# An antibody Fv against acyl carrier protein

The binder covers a mostly helical face of acyl carrier protein from Bacillota, where aspartates and glutamates surround a hydrophobic patch of leucine, valine and methionine. All structures and binding effects here are computed, and none is measured.

Target sequence: MTLEKVQNILADQFEVAADSISADTNIVDDLGADSLDVVELIMSVEDEFGLSIPDEDATELTTVGKIVEYIESKL

Starting design: VH: EVQLVQSGAEVKKPGESLKISCKGSGYESRYDFIGWVRQMPGKGLEWMGLINLGDSVAEYSPSFQGQVTISADKSITTAYLQWSSLKASDTAMYYCARIDGGLRLTLGSWGQGTLVTVSS VL: DIVMTQTPLSSPVTLGQPASISCRSSQSLESEYRPPSLSWLQQRPGQPPRLLIYEVSNRASGVPDRFSGSGAGTDFTLKISRVEAEDVGVYYCMQRKRKSFTFGGGTKVEIK

Binder residues are marked VH or VL and numbered sequentially along each chain; unmarked residues belong to the target. Each variant is built on, and compared with, the incumbent, the best design so far.

## The hydrophobic patch and its rim

The first variant combines VH R30G, F33V and L50R with VL R96Y. In the starting design, VH Arg30 rests against Asp55, VH Phe33 covers Ser35, Leu36 and Val39, VH Leu50 grazes Leu36, and VL Arg96 forms a salt bridge with Glu40. The modelled interaction gets much weaker. No reliable pose emerges, so contacts cannot explain the result, though losing an aromatic ring and placing a charge beside Leu36 are plausible costs.

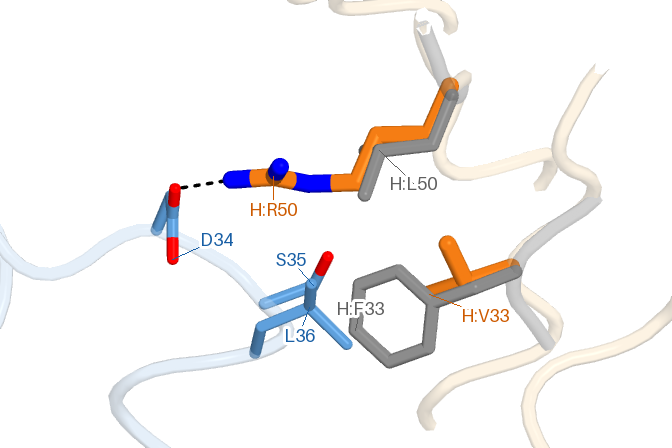
VH F33V and L50R near Asp34, Ser35 and Leu36, with the old binder overlaid on the new pose (old side chains gray, new orange, target residues blue). Each close-up shows one of several predicted models, with close polar atoms joined by dashes; a bond that most other predictions lack is treated as absent in the text.

The next variant makes VH V57G, L105S and T106G plus VL R98S. VH Leu105 lies across Leu36, Val39, Glu40 and Met43, and VL Arg98 touches Phe14 and pairs with Asp37; the other two lack steady contacts. The result is far inferior by the score. None of the new residues engages the target, and VL salt bridges to Asp12 and Glu15 disappear. Shortening two contacting side chains probably loosens the wider interface.

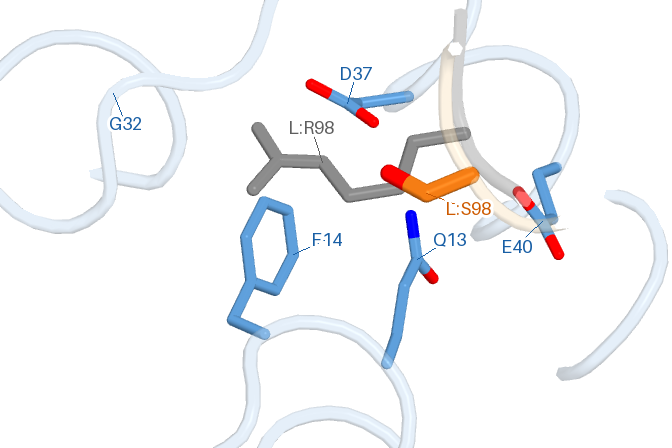
VL R98S with Gln13, Phe14, Asp37 and Glu40.

VH L105D changes that same leucine on the patch, this time alone. The modelled interface deteriorates. The aspartate finds no partner, and VL Arg34 loses its bridges to Asp12 and Glu40, although VH Leu103 now meets Val39 and Met43. A carboxylate likely suits neither the nonpolar surface nor nearby Glu40.

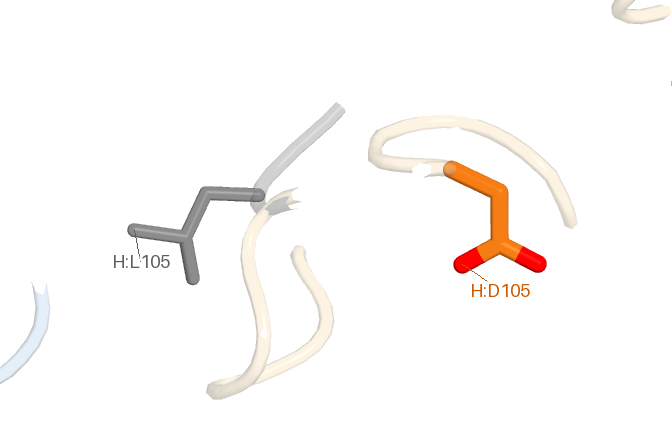
VH L105D, with the old binder overlaid on the new pose and no target residue near enough to draw.

VH L50S and VL S31D replace a leucine that brushes Leu36 and a serine that hydrogen-bonds to Asp12. The pair is predicted to diminish binding. Neither replacement holds a contact, and the bridges to Asp12 and Glu15 are lost, perhaps because Asp12 repels the new aspartate.

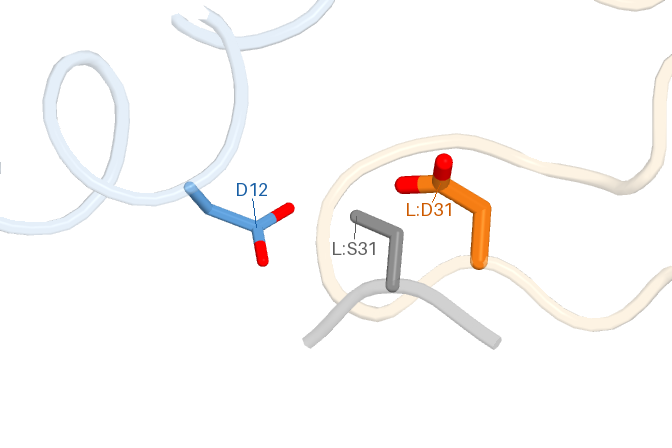
VL S31D beside Asp12.

## The VL loops and the acidic flank

VL K99A removes a lysine that forms a salt bridge with Asp34. This variant is expected to be a stronger binder and becomes the incumbent. The alanine only skims Asp34 and Leu36, so the contacts offer little explanation. Possibly the bridge does not repay the cost of ordering and desolvating a lysine.

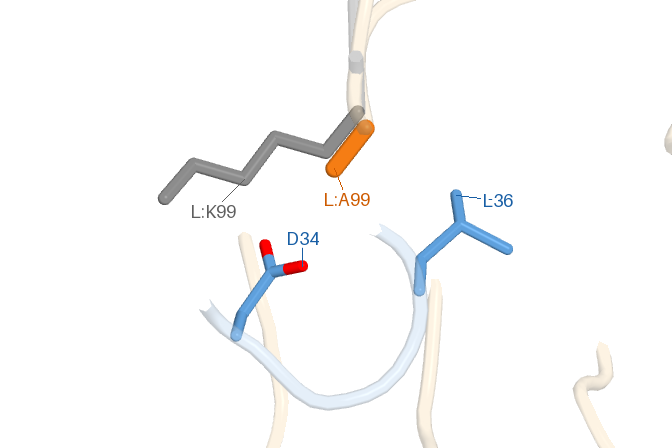
VL K99A beside Asp34 and Leu36.

VL R34A and R98Y replace two arginines: the first bridges Asp12 and Glu40 and touches Gln13, while the second meets Phe14 and Asp37. The modelled interface deteriorates sharply. The alanine has no steady partner, and the tyrosine hydrogen-bonds to Glu15, probably a poor exchange for the lost charge pairs.

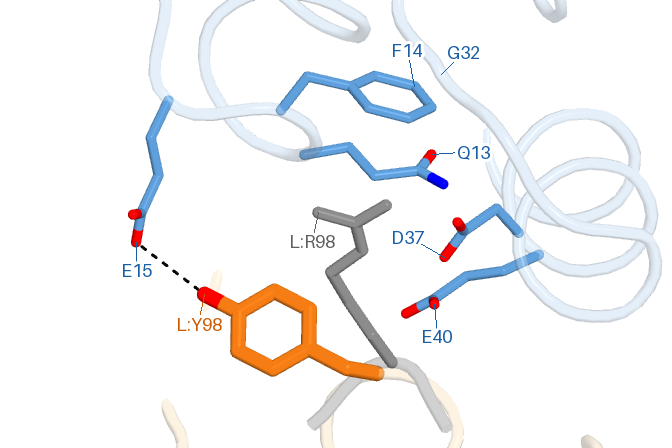
VL R98Y among Phe14, Glu15, Asp37 and Glu40.

VH E28S comes with VL E32K, V56A and A99K. VL Glu32 grazes Asp12, VL Ala99 skims Asp34 and Leu36, and the others have no stable contact. This combination is predicted to diminish binding greatly. VL Lys32 stays marginal, VL Lys99 touches Asp34 without a salt bridge, and VL Arg98 leaves Phe14. Restoring the lysine may contribute, but these small shifts do not explain so large a loss.

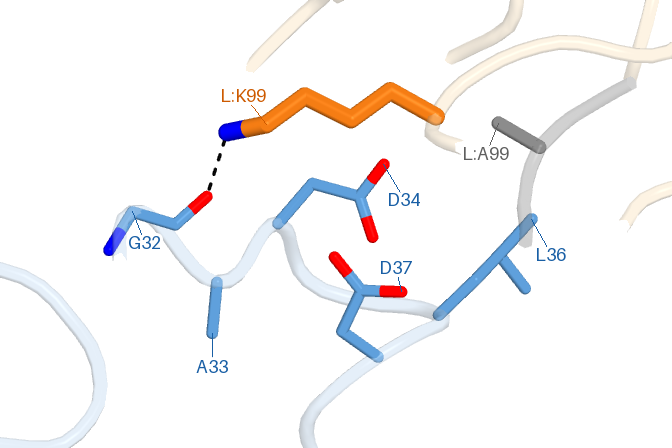
VL A99K near Asp34, Leu36 and Asp37.

VL Y33L replaces a ring lying against Asn8, Ile9, Asp12 and Glu48. Predicted binding is about the same, and the incumbent stays. Leucine keeps Ile9 and Asp12, while neighbouring VL residues gain hydrogen bonds to Asp12 and Ser44, suggesting that a smaller nonpolar side chain suffices.

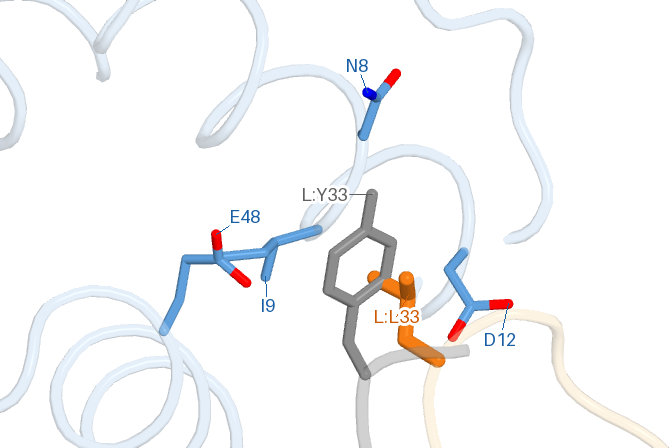
VL Y33L with Asn8, Ile9, Asp12 and Glu48.

## CDR-H3 and the surface around Met43

VH V57N and G101F accompany VL E32K and A99K. VH Val57 has no steady partner, VH Gly101 just reaches Met43, and the VL residues lightly touch Asp12, Asp34 and Leu36. The variant is inferior by the score. VH Phe101 meets Val39 and VL Lys99 bridges Asp34, but VH Arg30 releases Asp55 and VH Phe33 leaves Ser35. These losses, or the added lysines, may outweigh the new packing.

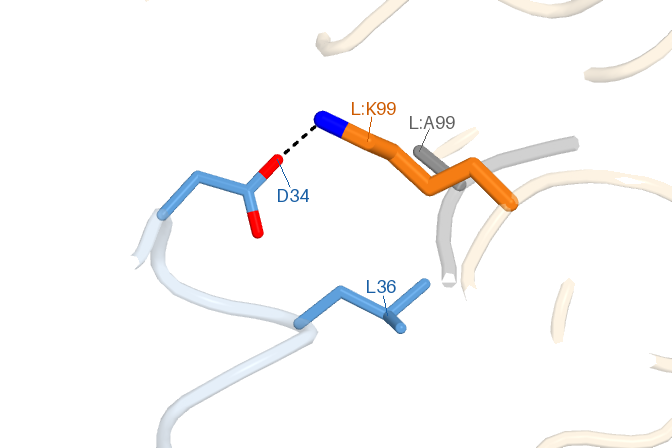
VL A99K next to Asp34 and Leu36.

VH F33N and G101Y remove the ring over Ser35, Leu36 and Val39 and add one at the glycine near Met43. The modelled interaction is essentially unchanged, so neither is kept. The asparagine hydrogen-bonds to Ser35 and touches Leu36; the tyrosine covers Val39 and Met43 and hydrogen-bonds to Glu46. A gain at one site may offset a loss at the other.

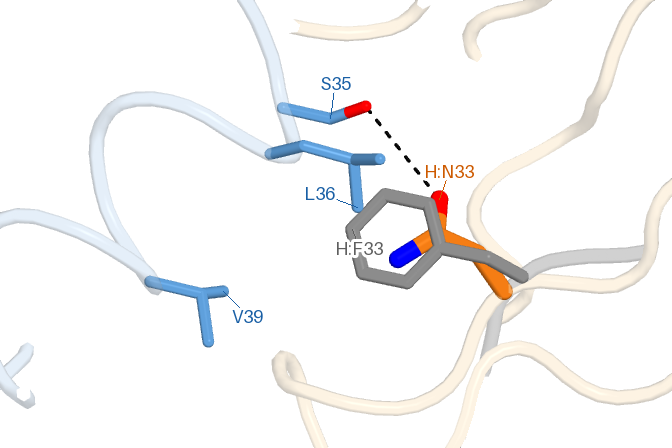
VH F33N with Ser35, Leu36 and Val39.

VH G101R changes the same glycine beside Met43, while VL R98S shortens the arginine on Phe14 and Asp37. The modelled interface improves, and both changes are carried forward. VH Arg101 stretches over Val39 and Met43 to form salt bridges with Glu46 and Asp55, and VL Ser98 holds Asp37 by a hydrogen bond. Arginine's nonpolar stem and charged tip seem suited to a patch edged with acids, though neither change is tested alone.

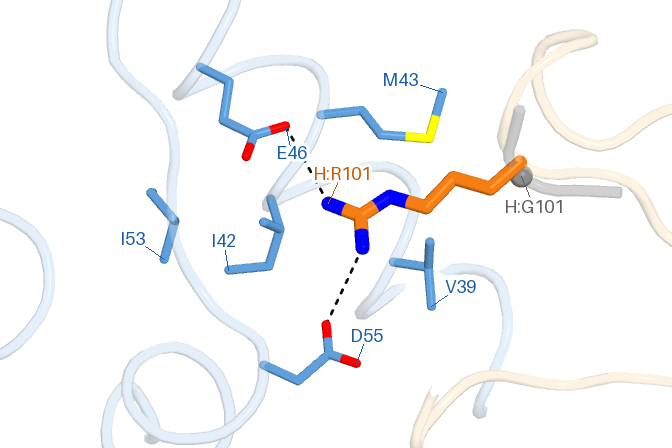
VH G101R with Val39, Met43, Glu46 and Asp55.

## CDR-H1, CDR-H2 and the edges of the site

VH G54D adds an acid at a position with no steady target contact. The variant is level with the incumbent by the score and is not adopted. The aspartate also lacks a partner, which probably explains why its charge is tolerated.

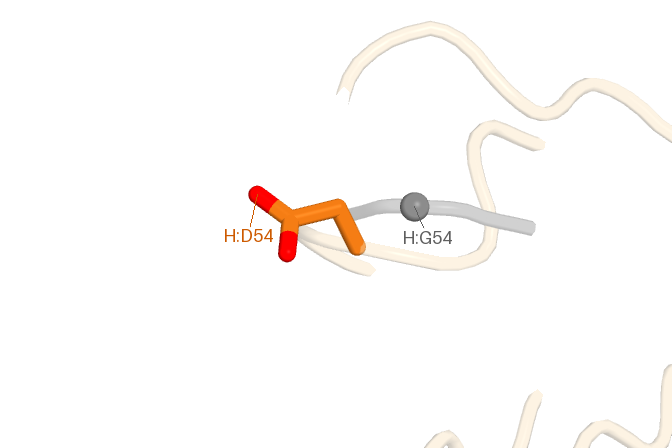
VH G54D, with no target residue within drawing range.

VH F33Y adds a hydroxyl to the ring over Ser35, Leu36 and Val39, and VL S98T adds a methyl to the serine bonded to Asp37. The modelled interaction gets weaker. The tyrosine hydrogen-bonds to the Ser35 backbone and the threonine to Asp34, but contacts elsewhere with Asp55, Asp12 and Leu36 lapse. The extra bulk may shift the fit.

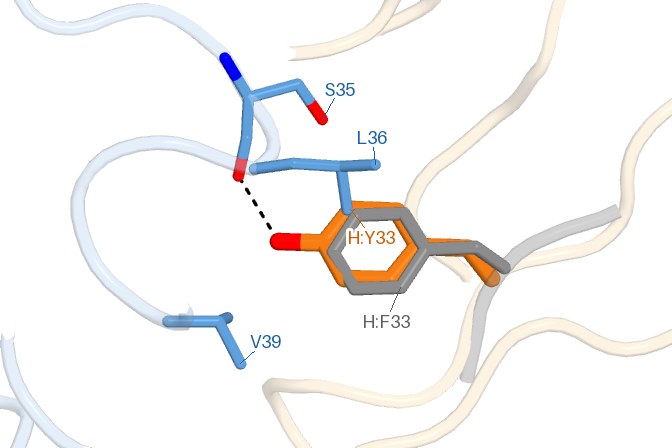
VH F33Y against Ser35, Leu36 and Val39.

VH Y31L and E59R are joined by VL E32D and S98N. VH Tyr31 lies on Val39 and Asp55, and the other three hydrogen-bond to Ser35, Asp12 and Asp37, respectively. This design is expected to be a weaker binder. VH Leu31 keeps its predecessor's partners and VH Arg59 bridges Asp34 and Asp37, yet VL Asn98 disengages and VL Asp32 sits close to Asp12. That repulsion, and the departure of VH Leu50 and Ile99 from Leu36, may outweigh the new bridges.

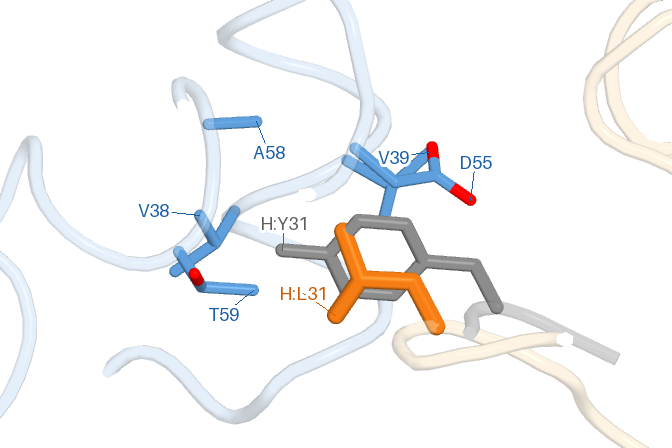
VH Y31L near Val39, Asp55 and Thr59.

VH R30T, V57N and R101E come with VL S98R. VH Arg30 touches Asp55 and Thr59, VH Val57 is free, VH Arg101 spans the patch to Glu46 and Asp55, and VL Ser98 bonds to Asp37. Together the changes are predicted to diminish binding. VH Thr30 hydrogen-bonds to Asp55 and VL Arg98 bridges Asp37, but VH Glu101 retains only Val39. Charge reversal beside two acids is the likeliest cost.

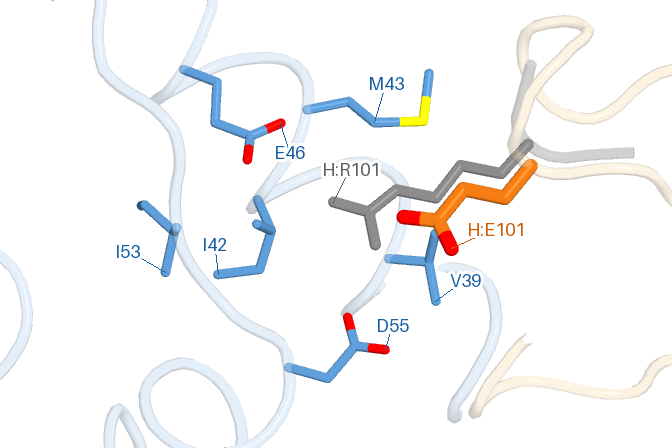
VH R101E with Val39, Met43, Glu46 and Asp55.

VH E28I and R30T are combined with VL E32P and P36I. VH Arg30 rests on Asp55 and Thr59, the VL Glu32 backbone bonds to Asp12, and the other two lack steady contacts. The variant is superior by the score and replaces the incumbent. VH Thr30 keeps both partners and adds a backbone hydrogen bond to Asp55, VL Pro32 lies against Asp12, and VL Arg34 regains its Asp12 bridge. Neither isoleucine engages the target. Shedding two glutamates may help against this acidic protein, but no single change can be credited.

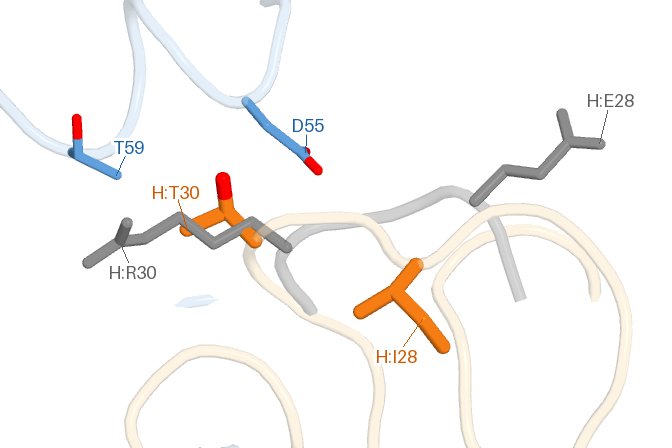
VH R30T and E28I with Asp55 and Thr59.

## The whole interface

That last variant is the best overall and is expected to be a much stronger binder than the starting design. It carries VH E28I, R30T and G101R with VL E32P, P36I, R98S and K99A, and its interface is modelled with confidence.

Final design: VH: EVQLVQSGAEVKKPGESLKISCKGSGYISTYDFIGWVRQMPGKGLEWMGLINLGDSVAEYSPSFQGQVTISADKSITTAYLQWSSLKASDTAMYYCARIDRGLRLTLGSWGQGTLVTVSS VL: DIVMTQTPLSSPVTLGQPASISCRSSQSLESPYRPISLSWLQQRPGQPPRLLIYEVSNRASGVPDRFSGSGAGTDFTLKISRVEAEDVGVYYCMQRKSASFTFGGGTKVEIK

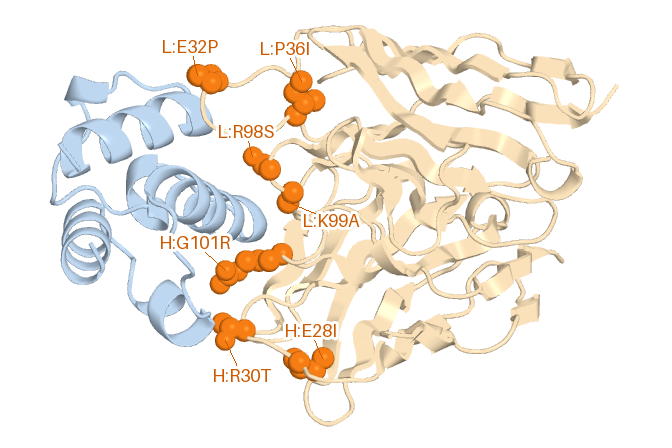
The final complex, with the target pale blue, the binder pale orange and side chains that differ from the start as orange spheres.

The predictions favor nonpolar cover for Leu36, Val39 and Met43, supplied by VH Leu105 along with VH Tyr31, Phe33, Leu50 and Ile99. Around it they favor basic side chains that reach particular acids: VH Arg101 to Glu46 and Asp55, VH Arg104 to Asp47, VL Arg34 to Asp12 and Glu40, VL Arg96 to Glu40, and VL Lys97 to Glu15. The evidence for these pairs comes from contacts and combined changes. Near Asp34 and Asp37, the small VL Ala99 and Ser98 fit well.

The models argue against an acid at VH 105 and, less directly, against acids at VH 101 or VL 31 and against shortening VL Arg34. Positive charge does not help everywhere: at VL 99, alanine is predicted to outperform even a salt-bridged lysine.